The target was a bacterial thioredoxin domain-containing protein.

Target sequence: MKQVFKALALTAAFVSAPVFAADTAEVGKPAPAFTLKDEAGKAHSLSEYKGKVVVLEWTNPECPFVKRHYEAKTMQNTQKGFDAKKVVWLTVDSSSTHNAKSAADWKKKEGFSQPVLLDTDGTVGKSYAAKTTPHMYVIDGEGVVRYAGAIDNDPRGKEATKVNYVQTAVDALLNGKQVATPTSEPYGCSVKYKS

Starting minibinder: SERQRRRLREVREDLEEDYRKLERMAPALGDELFDLVEFMLGYAQYVLRRAERAPELDEELKRFLREQIERIRAIGERLARLRRERAAASQ

The predicted pose of the binder on its target:
């Protein structure tokens, strides 16, 4: 272990830090604004959901991590547990080759109801520093990011006791409490941004 | 140290050889095997990102881990492109 870590240091000197990774959807700060159209052509602005808790889910239907979660009904069951009058769930697809038709087909296949917002040029995903599918954000009623990270602690689907970080974050906010785990490392495929 | 730098060059060269092998195999992969490879790449990035945040790592190691995370991201993007190009060519 120590020798492997020492062996890993030489080339990092030439890797620049991403300009926007630290300055974007940071916990405790206002969420980056957006207006995106969903698979049905309806526009959604983050600001129209002020007063509600907003869950953002970065997605890619072709990603095996996303496939596993939708097959296991992870996202559907998490959303179903929330009061729809108080919580809005928006799914964002920043894959450069996807469109309204592919999103509509996926939504029909998996049988879920949340909108799929198309961010094909990747502008919104980059402003959030979304790096995996899935990558989750929970935004409070004042538009402040209160959680950023994975859906759960179970990247391989093998944990006997799962912790759903999004569920616990939303529940805390709805009860006027602080989010106990405000960040986690997201897991998934890299977002397939336009090159 | 020079020993550490030599070890890092060796690991980097081995990893780059494996990345090139994976890229050459990608057009021949079926959908299920392609999904397995993408799952392995995503999990590897997750492990590396968590390791990179360990407070006891020196900056040389942290920079190397960031490089590998970016290399894996770039390879995953390229594999997805090759898969799409194969699909388009078979129409």
């Amino acid at each position: 272990m120590k020798q492997v870590f020492k062996a890993l240091a030489l080339t990092a000197a030439f890797v620049s830090a991403p300009v926007f990774a630290a300055d974007t959807a940071e916990v405790g700060k206002p969420a980056p604004a957006f207006t995106l159209k969903d698979e049905a052509g309806k526009a959604h602005s983050l600001s129209e959901y002020k007063g509600k808790v907003v869950v953002l889910e970065w997605t890619n239907p072709e990603c095996p991590f996303v496939k596993r979660h939708y097959e296991a009904k992870t996202m559907q069951n998490t959303q179903k547990g929330f009061d729809a009058k108080k919580v809005v769930w928006l799914t964002v697809d920043s894959s450069s080759t996807h469109n309204a038709k592919s999103a509509a087909d996926w939504k029909k296949k998996e049988g879920f109801s949340q909108p799929v917002l198309l961010d094909t040029d990747g502008t919104v995903g980059k402003s959030y520093a979304a790096k995996t599918t899935p990558h989750m954000y929970v935004i409070d009623g004042e538009g402040v990011v209160r959680y950023a990270g994975a859906i759960d602690n179970d990247p391989r689907g093998k944990e006997a006791t799962k912790v759903n970080y999004v569920q616990t974050a939303v529940d805390a906010l709805l009860n006027g409490k602080q989010v106990a785990t405000p960040t986690s490392e997201p897991y998934g495929c890299s977002v397939k941004y336009k090159s | 140290s020079e020993r550490q730098r030599r070890r890092l060059r060796e690991v980097r060269e081995d990893l780059e050889e494996d990345y090139r092998k994976l890229e050459r195999m990608a057009p021949a992969l079926g959908d299920e095997l392609f999904d397995l490879v993408e799952f392995m790449l995503g999990y590897a990035q997750y492990v590396l990102r968590r390791a990179e945040r360990a407070p006891e790592l020196d900056e040389e190691l942290k920079r190397f881990l960031r490089e590998q995370i970016e290399r894996i991201r770039a390879i995953g993007e390229r594999l997805a492109r090759l898969r799409r190009e194969r699909a388009a060519a078979s129409q």

All structures and effects on binding were computed, and none was tested experimentally.

The first candidate, with valine in place of the binder's Leu61 and serine in place of Arg81, was predicted to stick to the target about as well as the starting design. The pose shifted, but neither helix 3 position made steady target contact before or after. The starting sequence remained the working design.

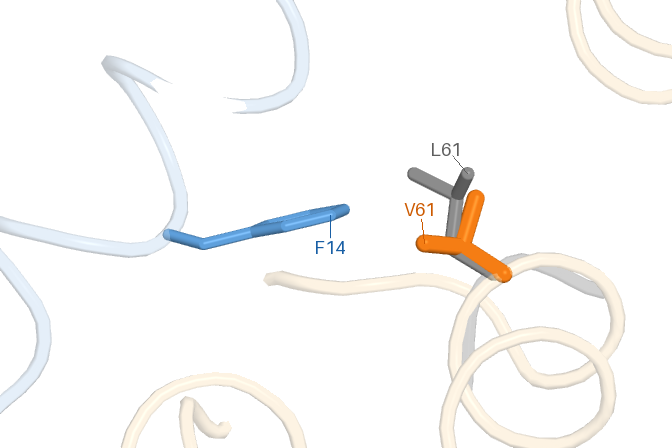
Valine replacing Leu61 near the target's Phe14, with the old binder overlaid on the new pose, the old side chain gray, the new orange and the target blue. Dashes in these pictures mark polar contacts in a single prediction; the description keeps to bonds found in a majority of the models.

Carrying glutamate in place of Arg9 and methionine in place of Glu38, the modeled complex appeared less stable. Position 9 made no steady contact. Glu38, on helix 2, had rested against the target's Pro64 and Cys189 and formed a salt bridge with its Lys192. Uncharged methionine kept only Pro64, a plausible reason for the decline.

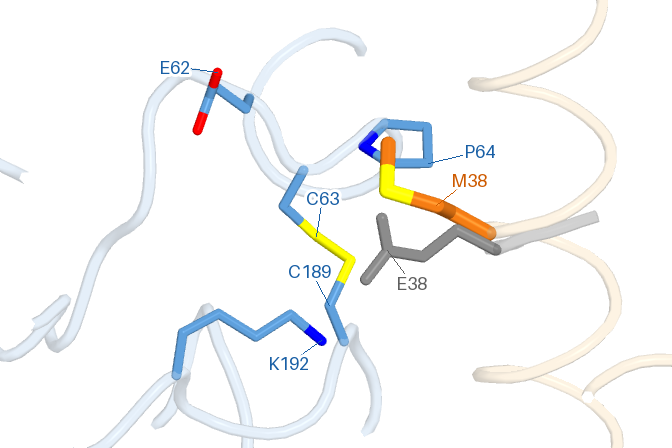
Methionine replacing Glu38, beside the target's Pro64, Cys189 and Lys192.

With leucine in place of Glu38 and histidine in place of Phe64, predicted affinity fell. The binder's position 64 stayed clear of the target. Leucine, like methionine, retained only the target's Pro64, and new salt bridges elsewhere did not compensate. This pointed again to a need for negative charge at position 38.

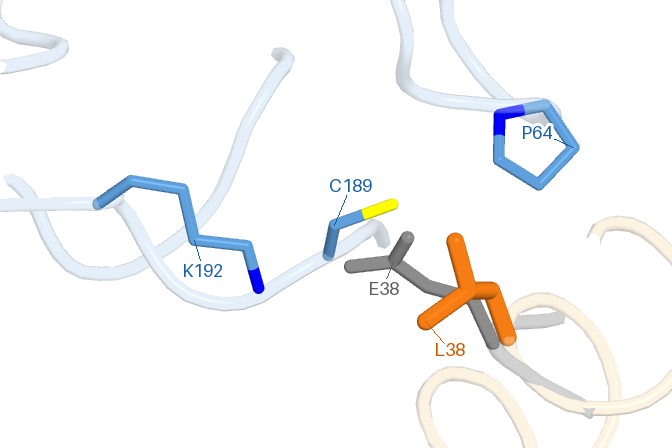
Leucine replacing Glu38, beside the target's Pro64, Cys189 and Lys192.

A candidate with lysine in place of Arg53 and glutamine in place of Glu60 paralleled the working design in computed binding. Lysine preserved the positive charge on helix 2 and the salt bridge to the target's Glu185, while position 60 had no steady partner. Neither substitution was kept.

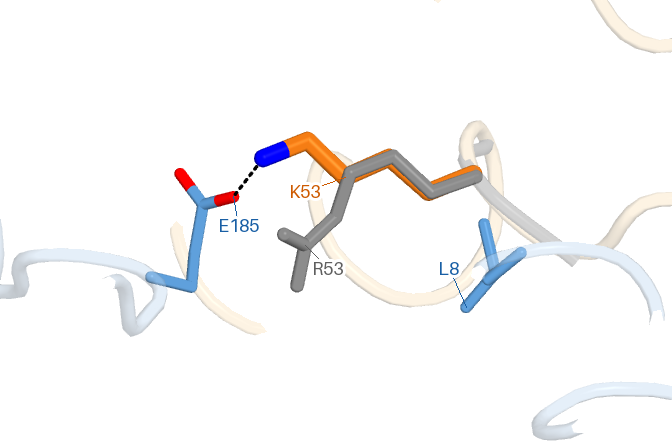
Lysine replacing Arg53 near the target's Leu8 and Glu185, with the old binder overlaid on the new pose.

With asparagine in place of Arg53, aspartate in place of Glu67 and methionine in place of Gln68, the binder was predicted to outperform the working design. The substituted residues' own contacts did not explain this: Asn53 only grazed the target's Glu185, and the other two made no steady contact. The pose shifted, however, and the binder's Asp14 and Asp18 on helix 1 formed salt bridges with the target's Arg156. These may have outweighed the lost bridge and a lost hydrogen bond from binder Gln45 to target Ser190. This candidate became the working design.

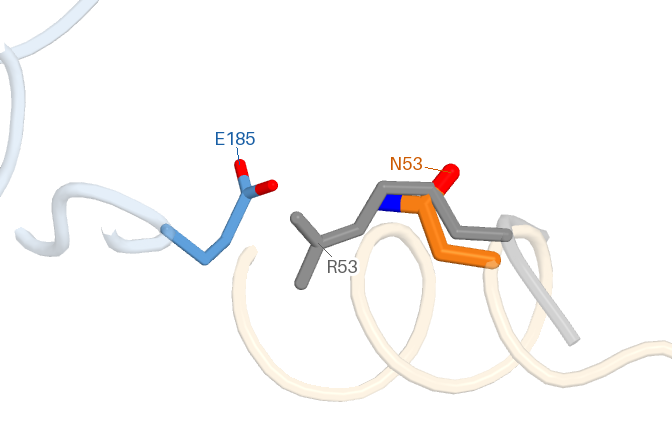
Asparagine replacing Arg53, beside the target's Glu185.

The binder bearing valine in place of Asp14, tyrosine in place of Phe39 and tryptophan in place of Tyr43 was predicted to stick far worse. Valine gave up the salt bridge to the target's Arg156. Tyr39 kept the target's Pro64 and Phe65 but lost Arg156, and Trp43 kept Arg156 but lost Pro155. The larger rings may have fitted poorly, although three substitutions and a different pose left the cause unresolved.

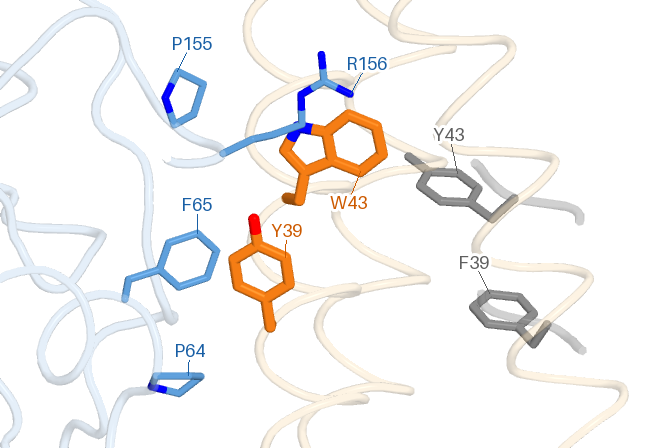
Tyrosine and tryptophan replacing Phe39 and Tyr43 near the target's Pro64, Phe65, Pro155 and Arg156, with the old binder overlaid on the new pose.

Carrying glutamine in place of Leu33 and glutamate back in place of Asp67, the modeled complex appeared more stable. Gln33 merely brushed the target's Met1 and position 67 made no steady contact, too little to explain the gain. The pose was different, though, with binder helices 1 and 2 lying against the target's largely hydrophobic N-terminal segment. Binder Asp14 and Asp18 now met that segment instead of Arg156. This became the working design.

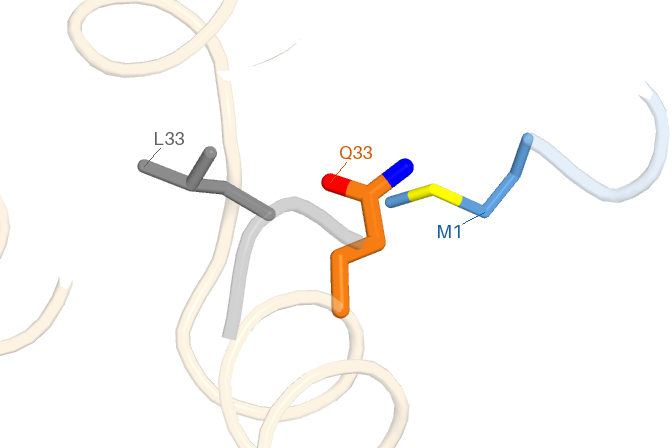
Glutamine replacing Leu33 near the target's Met1, with the old binder overlaid on the new pose.

With arginine back in place of Asn53 and serine in place of Ala74, predicted affinity stayed about where it was. Position 74 remained out of contact. Arginine still touched the target's Ala22, exchanged a hydrogen bond to its Glu185 for a salt bridge, and bonded to its Ala21 backbone. It also approached the target's positive Lys131, which may have offset those gains. The working design was unchanged.

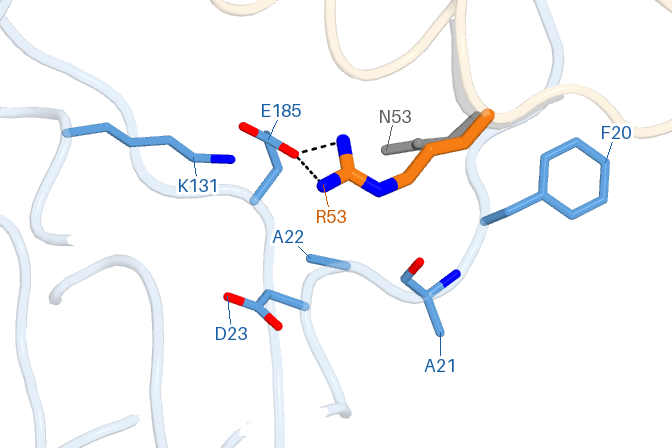
Arginine replacing Asn53, among the target's Ala21, Ala22, Lys131 and Glu185.

A candidate with aspartate in place of Glu16, leucine in place of Phe34 and methionine in place of Glu38 underperformed the working design in computed binding. Only position 38 touched the target steadily, and methionine again forfeited the target's Cys189 and Lys192. Helix 1 also lost N-terminal contacts, but the recurring decline with different companion substitutions strengthened the case for glutamate.

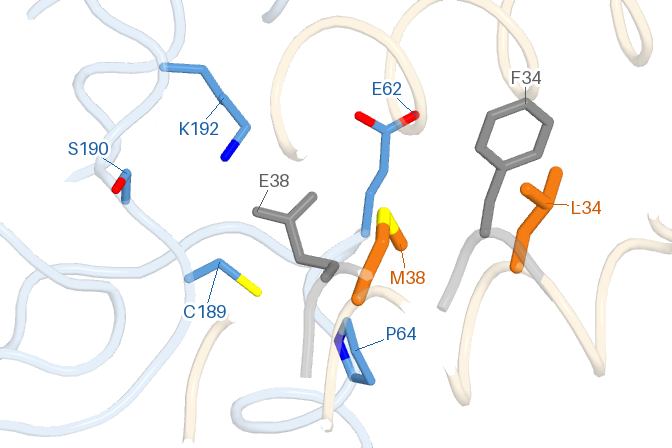
Methionine and leucine replacing Glu38 and Phe34, with the target's Pro64, Cys189 and Lys192.

With tryptophan in place of Leu22, valine in place of Leu29 and serine in place of Gly42, the binder was predicted to trail the working design. Trp22 lost the target's Val4, and Val29 lost a faint contact with its Met1. Gly42, on helix 2, had just reached the target's Phe65 and Gly188, and serine now pressed against Phe65. The pose shifted and binder Asp14 and Asp18 returned to the target's Arg156. Crowding at position 42 or lost hydrophobic packing could have been responsible.

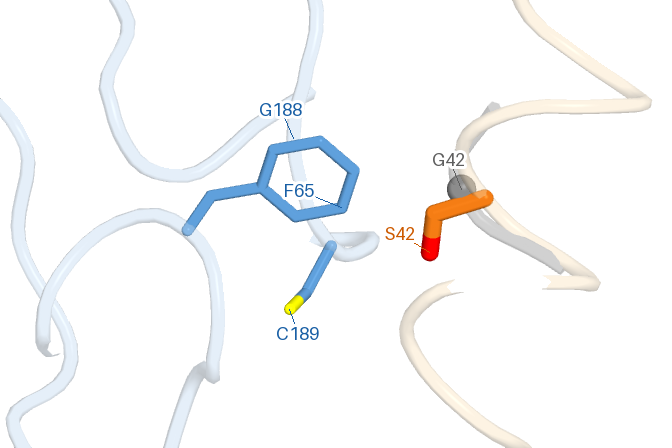
Serine replacing Gly42, beside the target's Phe65, Gly188 and Cys189.

The binder bearing isoleucine in place of Tyr46 and glutamine in place of Arg84 was predicted to stick far worse. Gln84 kept the contact with the target's Thr97, making position 46 the likelier cause. Tyrosine had spanned the target's Pro155, Glu185 and Tyr187, whereas the shorter isoleucine missed Glu185. Nearby, binder Phe39, Tyr43 and Arg50 each lost a contact, suggesting that the ring supported this whole stretch of helix 2.

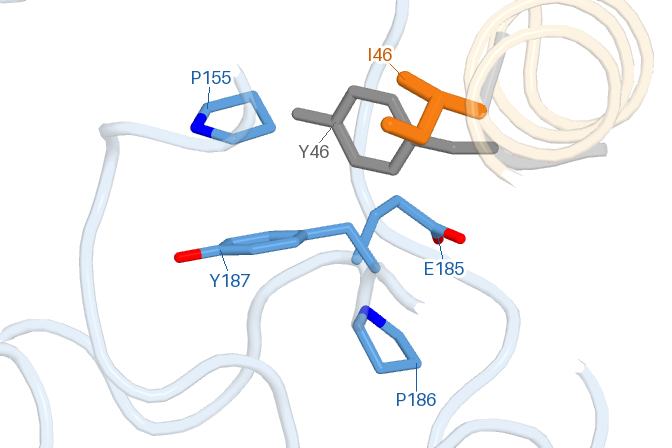
Isoleucine replacing Tyr46, among the target's Pro155, Glu185 and Tyr187.

Carrying alanine in place of Asp14, leucine in place of Asp35 and histidine in place of Arg49, the modeled complex appeared less stable. Ala14 left the target's Ala7. Leu35 lay against the target's Pro64 and Lys67 but could not reproduce aspartate's salt bridge to that lysine. His49 hydrogen-bonded to the target's Glu185 and no longer touched its Lys131. The lost bridge was one plausible cost among several.

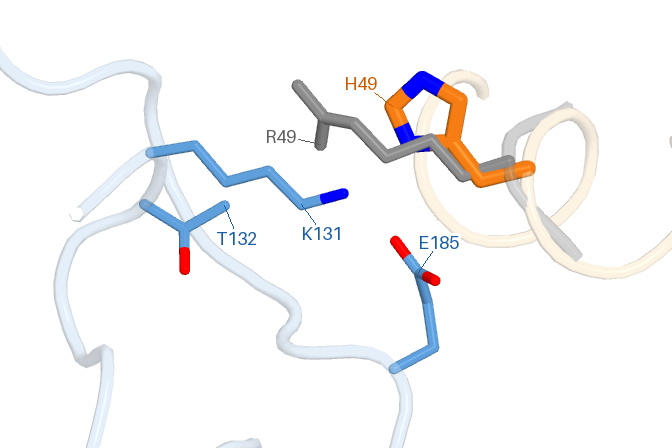
Histidine replacing Arg49, beside the target's Lys131, Thr132 and Glu185.

With histidine in place of Leu48 and lysine in place of Arg49, predicted affinity fell. His48 still met the target's Thr11, but brought a polar ring to a mostly hydrophobic segment. Lys49 kept the target's Glu185 and remained near the like charge of its Lys131, without arginine's packing against that residue. Either substitution could have contributed.

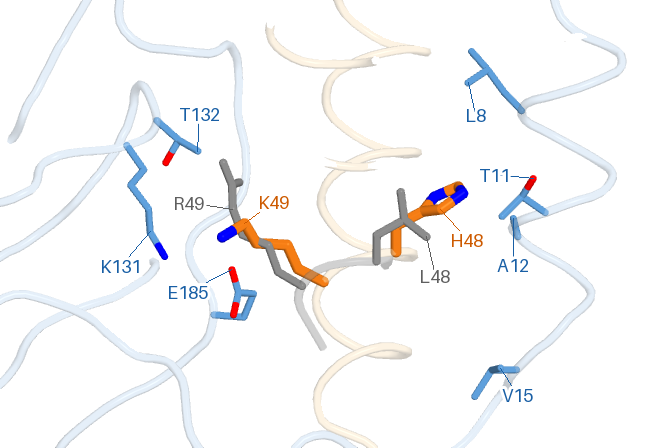
Lysine and histidine replacing Arg49 and Leu48, with the target's Thr11, Lys131 and Glu185.

A candidate with asparagine in place of Asp14, glutamine in place of Asp18 and histidine in place of Phe39 roughly paralleled the working design in computed binding, and was not adopted. Both helix 1 positions lost their N-terminal contacts, including Asp18's hydrogen bonds to the backbone of the target's Lys6 and Ala7. His39 lost the target's Arg156 but kept its Pro64 and Phe65. The lost contacts therefore seemed dispensable.

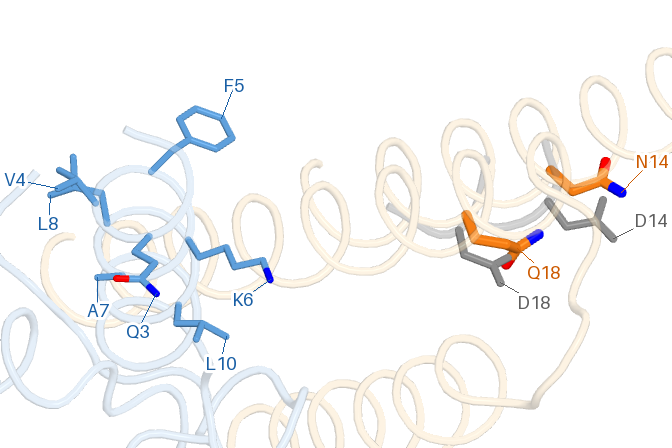
Glutamine and asparagine replacing Asp18 and Asp14, along the target's Val4, Lys6 and Ala7.

With methionine in place of Gln4, glutamate in place of Asp18 and isoleucine in place of Leu36, the binder was predicted to match the working design, which was retained. Positions 4 and 36 had no steady partners. The longer Glu18 still touched the target's Val4 but dropped the backbone hydrogen bonds, again at no evident cost.

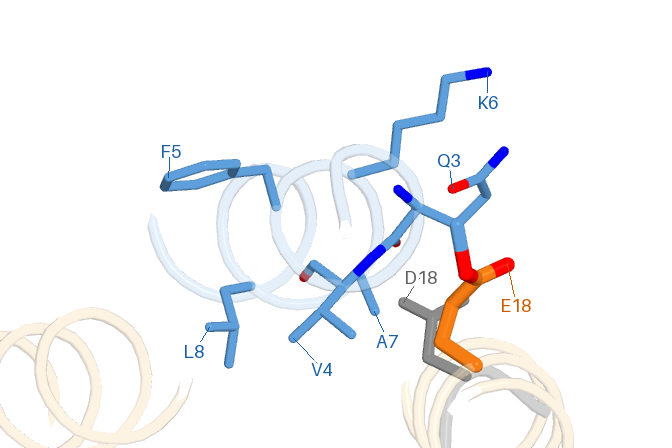
Glutamate replacing Asp18, beside the target's Val4, Lys6 and Ala7.

The binder bearing histidine in place of Leu22, tryptophan in place of Gly42 and phenylalanine in place of Leu48 was predicted to stick far worse. It could not be placed reliably on the target, so its contacts were unknown. The leucines had touched the target's Val4 and Thr11. Tryptophan probably lacked room where glycine had faced the target's Phe65 and Gly188, though its effect was not isolated.

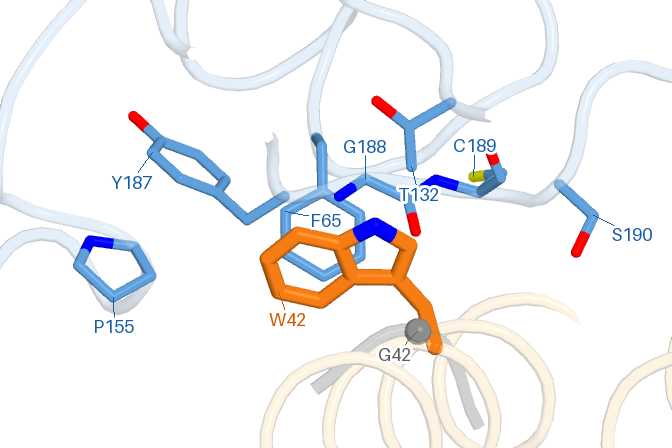
Tryptophan replacing Gly42 near the target's Phe65, Tyr187 and Gly188, with the variant overlaid on the earlier design's pose.

The best design overall was the seventh candidate, which carried glutamine in place of Leu33, asparagine in place of Arg53 and methionine in place of Gln68. It was predicted to bind better than the start, with a confidently modeled interface.

Final sequence: SERQRRRLREVREDLEEDYRKLERMAPALGDEQFDLVEFMLGYAQYVLRRAENAPELDEELKRFLREMIERIRAIGERLARLRRERAAASQ

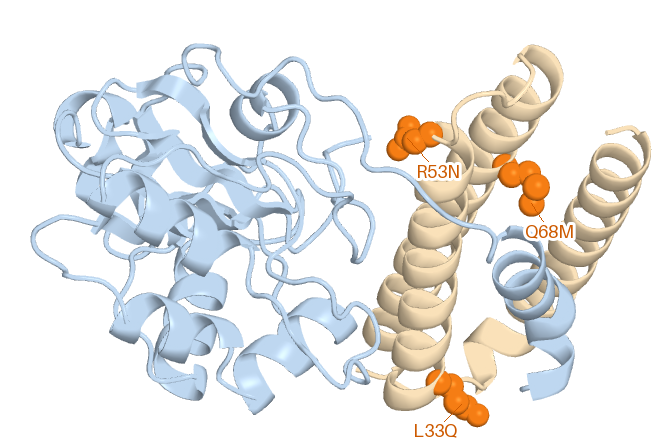
The final complex, with the target pale blue, the binder pale orange and side chains that differ from the start as orange spheres.

The predictions favored an interface carried by binder helix 2. The best-supported preference was for Glu38 opposite the target's Lys192, since every candidate with a hydrophobic residue there declined. More tentatively, they favored Asp35 opposite the target's Lys67, Tyr46 across its Pro155, Glu185 and Tyr187, Tyr43 against its Pro155 and Arg156, and Arg49 between its Lys131 and Glu185. Position 39 accepted phenylalanine or histidine against the target's Pro64 and Phe65, and position 53 accepted several polar side chains. Hydrophobic binder residues, including Leu22 and Leu48, suited the target's N-terminal segment, while the aspartates at 14 and 18 seemed replaceable.

With no substitution tested alone, the predictions argued provisionally against removing the acids at binder positions 35 and 38, enlarging the rings at 39 and 43 together, shortening Tyr46, or putting a larger residue in place of Gly42.